# Mutating an Antibody Fv Against a Carrier Domain-Containing Protein

The target is a carrier domain-containing protein from Roseobacteraceae.

Target sequence: MADDVRDKVILIVQDTLRAESGRDDLLVAPEDSMDTVPEWDSLNFMRVFLSINEAFEITPDFDDAIHYTSVAKLTDFLREQVT

Starting heavy (HC) and light (LC) variable domains, each numbered sequentially: VH: DVQLQESGPSLVKPSQTLSLTCSVTGDSVSSGEWSWIRKFPGNRLEYMGYVNQIAFIYYNPSLKSRISITRDTSKNQYYLDLNSVTTEDTATYYCANLYRDYWGQGTLVTVSA VL: DIVLTQSPATLSVTPGNSVSLSCRASQSISDGLHWYQQKSHESPRLLIKYASTLESGIPSRFSGSGSGTDFTLSINSVETEDFGMYFCQQSSRDPDTFGGGTKLEIK

All structures and binding outcomes below come from computation, not measurement.

## Step 1: HC I54T, LC Y50R, LC D94E

Relative to the parent sequence, this combination is predicted to bind far worse. No reliable pose emerges. HC Ile54, in CDR-H2, originally rests against target Met34, Phe45, Ala65 and Thr69, a largely nonpolar patch that smaller, polar threonine may fill poorly. LC Tyr50 originally meets target Glu31, and LC Asp94 has no steady partner. No mutation can be blamed individually.

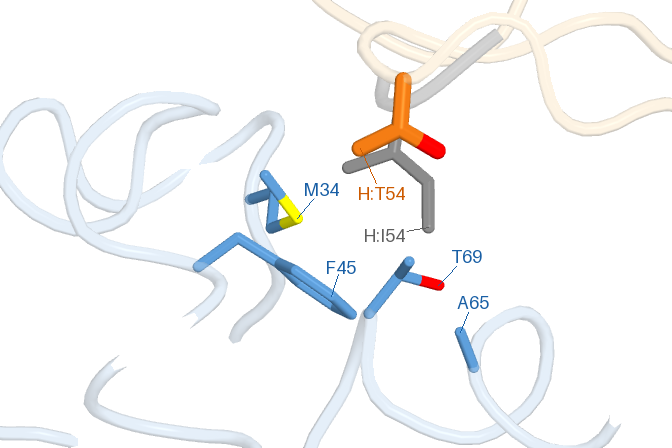
HC I54T overlaid on the parent pose near target Met34, Phe45, Ala65 and Thr69, with the old side chain gray, the new orange and the target blue. These views use one predicted model apiece and draw its polar contacts as dashes; the description keeps to bonds found in a majority of the models.

## Step 2: HC G32Y, HC E33H, HC Q53A

With these mutations installed, the antibody is expected to prove a greatly inferior binder. Its placement becomes uncertain. In the parent, all three positions border target Asp35: HC Gly32 grazes it, while HC Gln53 and the HC Glu33 backbone hydrogen-bond to it. Glu33 also forms a salt bridge with target Lys73, which histidine cannot reproduce.

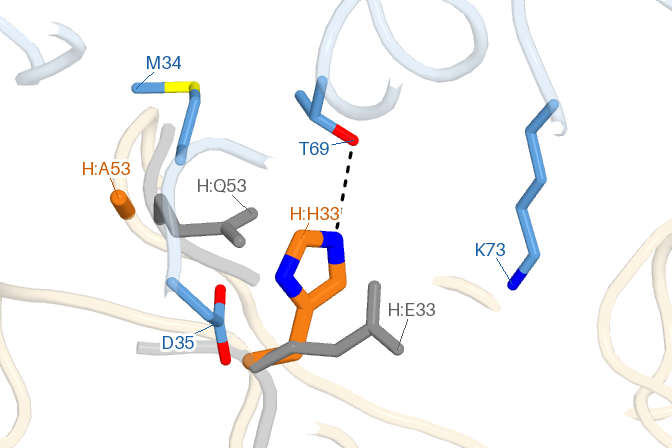
HC E33H and Q53A with target Met34, Asp35, Thr69 and Lys73.

## Step 3: HC N52Y, HC I57M, LC Y50K

With the parent sequence as the baseline, these mutations sharply lower predicted affinity. HC Asn52 and Ile57 only brush target Ile66 in the parent, and LC Y50K removes the ring beside target Glu31. Without a dependable pose, the cause stays unresolved.

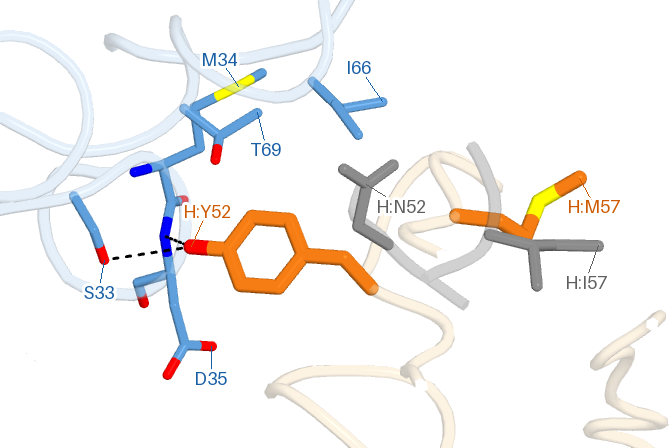
HC N52Y and I57M with target Met34, Asp35, Ile66 and Thr69.

## Step 4: HC Y99D

The Y99D variant's modelled grip is far looser than before. No convincing complex forms. HC Tyr99, in CDR-H3, lies against target Ser33 and Asp35, so aspartate probably both sacrifices packing and repels Asp35.

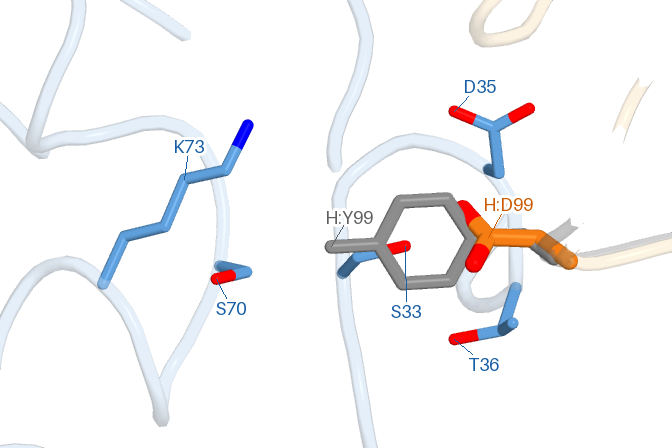
HC Y99D overlaid on the parent pose near target Ser33, Asp35 and Ser70.

## Step 5: HC Y50V, HC Y99E, LC Y50H

The computed call for this trio is worse binding. The pose shifts. HC Val50 still meets target Ile66 but lacks the tyrosine's hydrogen bond to Lys73. HC Glu99 trades packing on target Ser33 and Asp35 for a salt bridge with Lys73, and LC His50 leaves target Glu31. The new charge pair apparently cannot offset the losses.

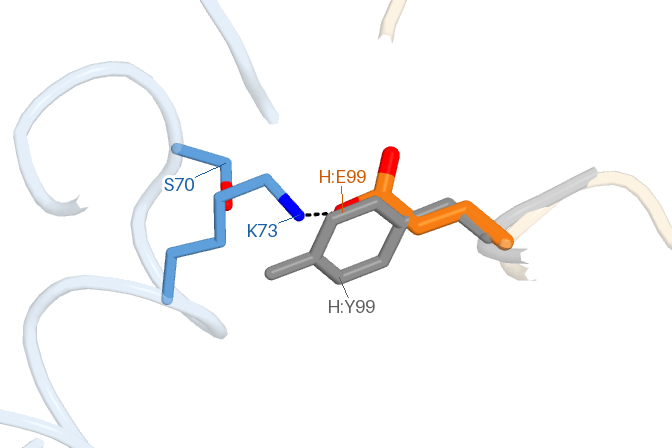
HC Y99E near target Ser70 and Lys73, with the parent overlaid on the new pose.

## Step 6: HC E33Q

Predicted binding after E33Q moves steeply downward from the parent sequence. No trustworthy pose remains. Glutamine preserves the shape of this CDR-H1 residue but removes its charge, implicating the salt bridge with target Lys73 as an anchor.

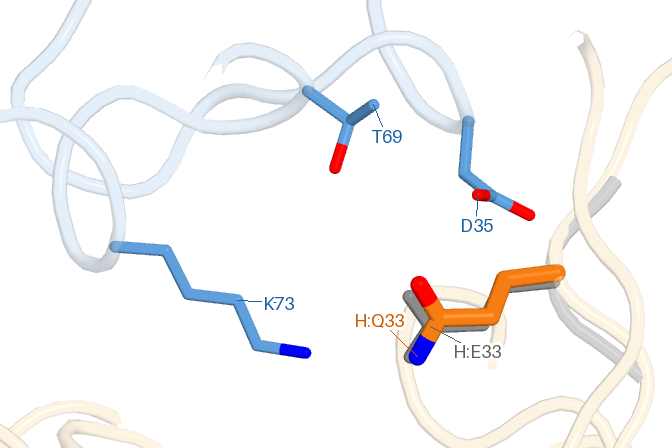
HC E33Q with target Asp35, Thr69 and Lys73.

## Step 7: LC D96Y

Relative to the parent sequence, D96Y is predicted to bind better. LC Asp96, in CDR-L3, has no steady partner, and tyrosine just reaches target Lys73. Elsewhere, LC Arg93 gains a salt bridge with target Glu80, and HC Gln53 settles against target Thr69. The benefit may therefore be indirect. This variant becomes the parent sequence.

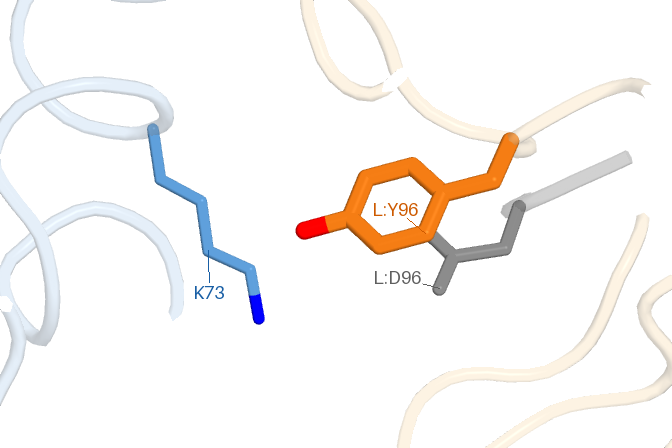
LC D96Y with target Lys73.

## Step 8: HC I54L

With I54L installed, the antibody is expected to prove an inferior binder. Leucine retains target Met34 and Phe45 but exchanges Ala65 and Thr69 for Ser42. Neighbouring HC Gln53 also loses its hydrogen bond to target Asp35, bonding to the Met34 backbone instead. Since leucine and isoleucine are equally large, shape seems to matter here.

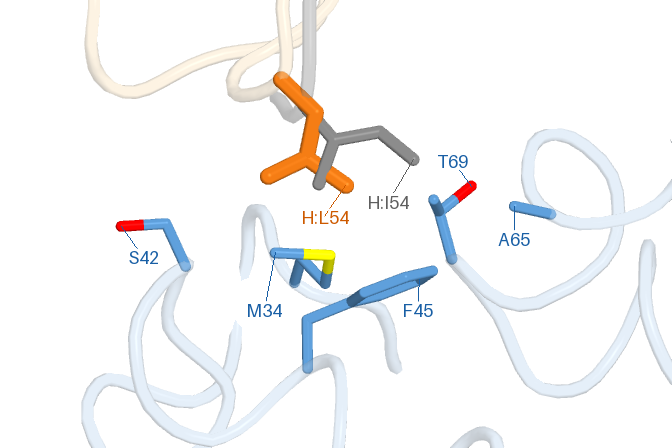
HC I54L with target Met34, Ser42, Phe45, Ala65 and Thr69.

## Step 9: HC Y50F, HC Y58G, LC D31E

Against the parent baseline, these mutations greatly lower computed affinity. The pose is unresolved. HC Y50F deletes the hydroxyl that bonds to target Lys73, HC Y58G removes a ring skimming target Ile66, and LC D31E lengthens the salt-bridge partner of target Arg6. Any could contribute.

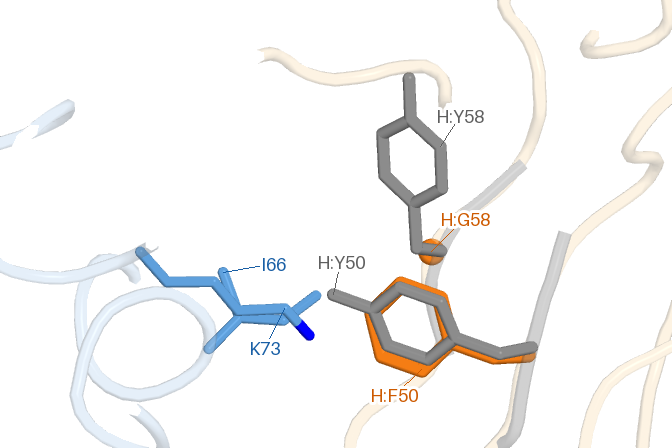
HC Y50F and Y58G with target Ile66 and Lys73.

## Step 10: LC S92T

The S92T variant's predicted grip is about as tight as before. Serine and threonine both only graze target Ala72 and Asp76, so the extra methyl group apparently adds little. The parent sequence stands.

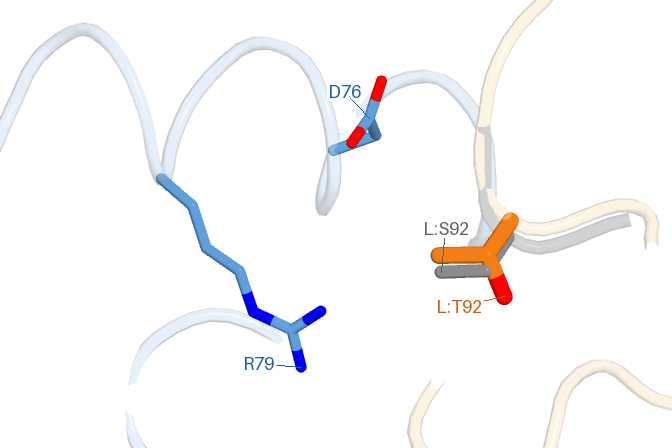
LC S92T with target Asp76 and Arg79.

## Step 11: HC I54E, HC Y58D, LC Y50W

Here the computed call is far worse binding. No credible pose results. HC I54E brings charge to the nonpolar patch around target Met34 and Phe45, a plausible penalty. However, the acid replacing HC Tyr58 near target Ile66 and the larger LC ring near target Glu31 may also matter.

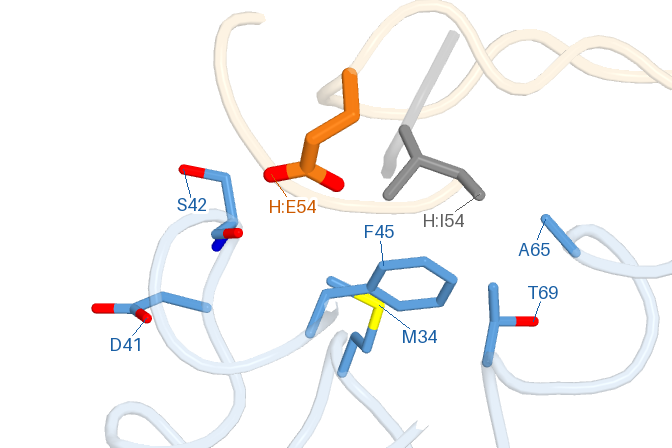
HC I54E with target Met34, Phe45, Ala65 and Thr69.

## Step 12: HC Y50R, LC S30D, LC S92M

Modelled binding after these mutations moves far downward from the parent sequence. The antibody cannot be placed reliably. Arginine at HC position 50 may repel target Lys73, the tyrosine's hydrogen-bond partner. The replaced LC serines make only glancing contacts, and their part is unclear.

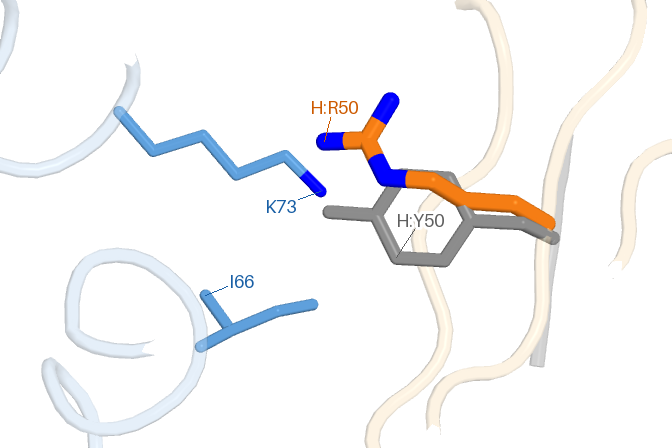
HC Y50R overlaid on the parent pose near target Ile66 and Lys73.

## Step 13: HC Q53G

Relative to the parent sequence, Q53G is predicted to bind far worse. HC Gln53 nestles against target Met34, Asp35 and Thr69 and hydrogen-bonds to Asp35, whereas glycine makes no steady contact. Adjacent HC Ile54 also slips off target Ala65 and Thr69, suggesting that glutamine helps position CDR-H2.

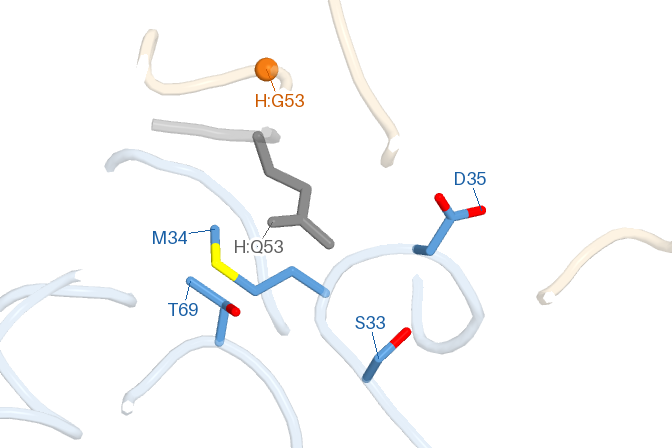
HC Q53G with target Met34, Asp35 and Thr69.

## Step 14: HC Y99F

With Y99F installed, the antibody is expected to be an inferior binder. Phenylalanine keeps the packing against target Ser33, Asp35 and Ser70 but loses the current parent's hydrogen bond to Ser70. The hydroxyl thus appears useful in its own right.

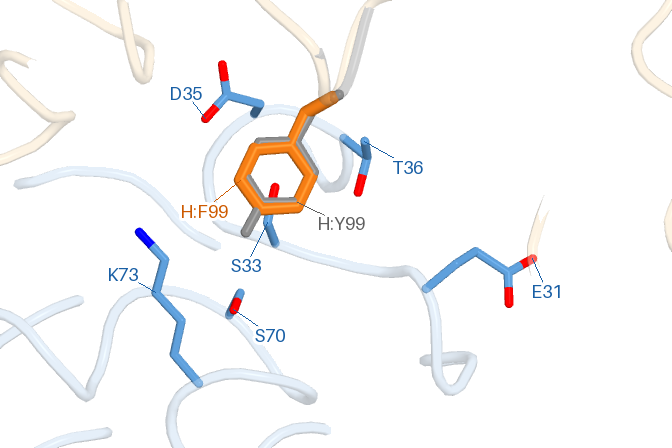
HC Y99F with target Ser33, Asp35 and Ser70.

## Step 15: HC F56K, HC I57L, LC Y50F

Together these mutations keep predicted affinity near the parent baseline. HC Lys56 retains target Phe62 and Ile66, presumably through its hydrocarbon stem, but loses Ala65. HC Leu57 still brushes Ile66, while LC Phe50 keeps target Glu31 and adds Ala72. Gains and losses may cancel, and the parent sequence stands.

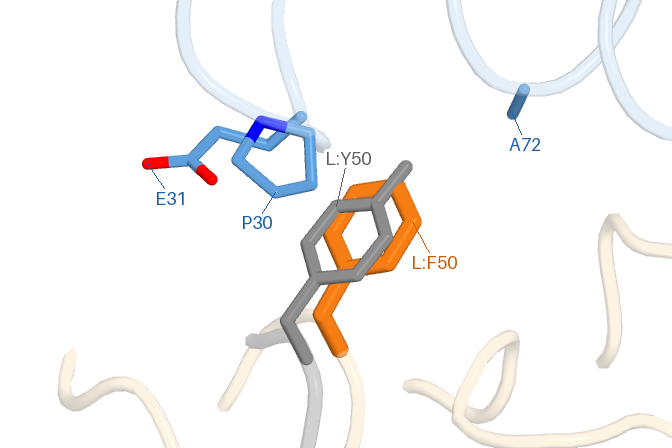
LC Y50F with target Pro30, Glu31 and Ala72.

## Step 16: HC F56L, LC G32V, LC S92T

This variant's modelled grip is far tighter than before. HC Leu56 gives up target Phe62 but keeps Ala65 and Ile66. LC Val32, in CDR-L1, packs against target Ala72, where glycine offered nothing, and LC Thr92 remains peripheral. Target Lys73 gains a salt bridge from LC Asp94 and a hydrogen bond from LC Tyr96.

Because S92T alone changes little, F56L, G32V or the combination probably drives the gain, perhaps by seating CDR-L3 against Lys73. All three mutations enter the parent sequence.

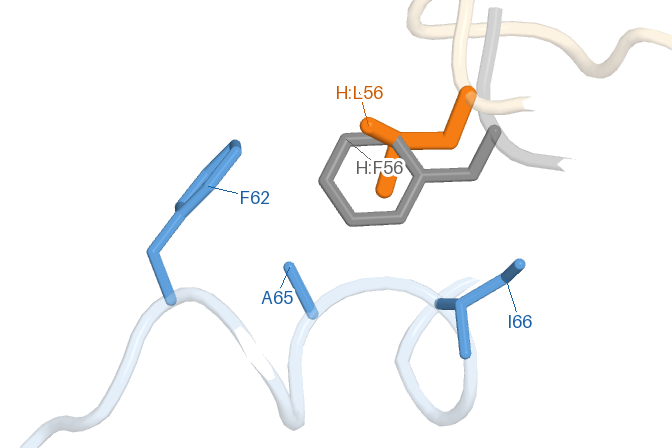
HC F56L with target Phe62, Ala65 and Ile66.

## Step 17: HC N52Y

For N52Y, the computed call is worse binding. Asparagine only skims target Ile66 and Thr69, while tyrosine presses against Met34, Asp35 and Thr69. HC Gln53 loses its hydrogen bond to Asp35 and its packing on Met34 and Thr69, so the ring appears to displace a more useful neighbour.

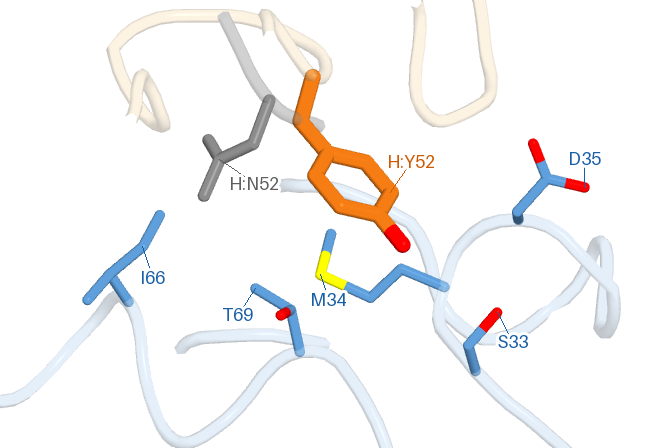
HC N52Y with target Met34, Asp35, Ile66 and Thr69.

## The resulting design

The best design comes from step 16 and carries HC F56L with LC G32V, S92T and D96Y. It is predicted to bind far better than the starting antibody, with a confidently modelled interface.

Its sequence: VH: DVQLQESGPSLVKPSQTLSLTCSVTGDSVSSGEWSWIRKFPGNRLEYMGYVNQIALIYYNPSLKSRISITRDTSKNQYYLDLNSVTTEDTATYYCANLYRDYWGQGTLVTVSA VL: DIVLTQSPATLSVTPGNSVSLSCRASQSISDVLHWYQQKSHESPRLLIKYASTLESGIPSRFSGSGSGTDFTLSINSVETEDFGMYFCQQSTRDPYTFGGGTKLEIK

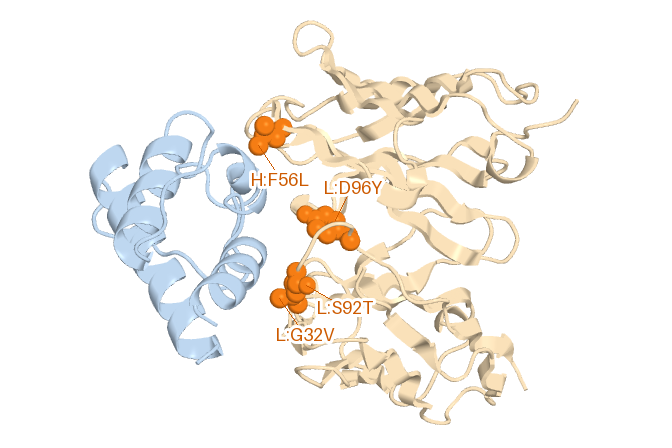
The whole complex, with the target pale blue, the antibody pale orange and the mutated side chains as orange spheres.

## What this target wants

The predictions favor a binder organized around target Asp35 and Lys73. Asp35 takes hydrogen bonds from HC Gln53, HC Asn97 and the HC Glu33 backbone, and a salt bridge from HC Arg100. Lys73 pairs with acids at HC 33 and LC 94 and tyrosine hydroxyls at HC 50 and LC 96. Single mutations particularly support glutamate at HC 33, glutamine at HC 53, and tyrosine at HC 99 and LC 96.

Nonpolar contacts favor isoleucine at HC 54 for target Met34 and Phe45. Leucine at HC 56, against target Ala65 and Ile66, and valine at LC 32, against target Ala72, are supported only in combination. Further salt bridges join LC Asp31 to target Arg6, and LC Arg93 to target Asp76 and Glu80.

The predictions disfavor neutralizing HC Glu33, stripping the side chain from HC Gln53 or crowding it from position 52, swapping HC Ile54 even for leucine, and replacing HC Tyr99 with aspartate or phenylalanine.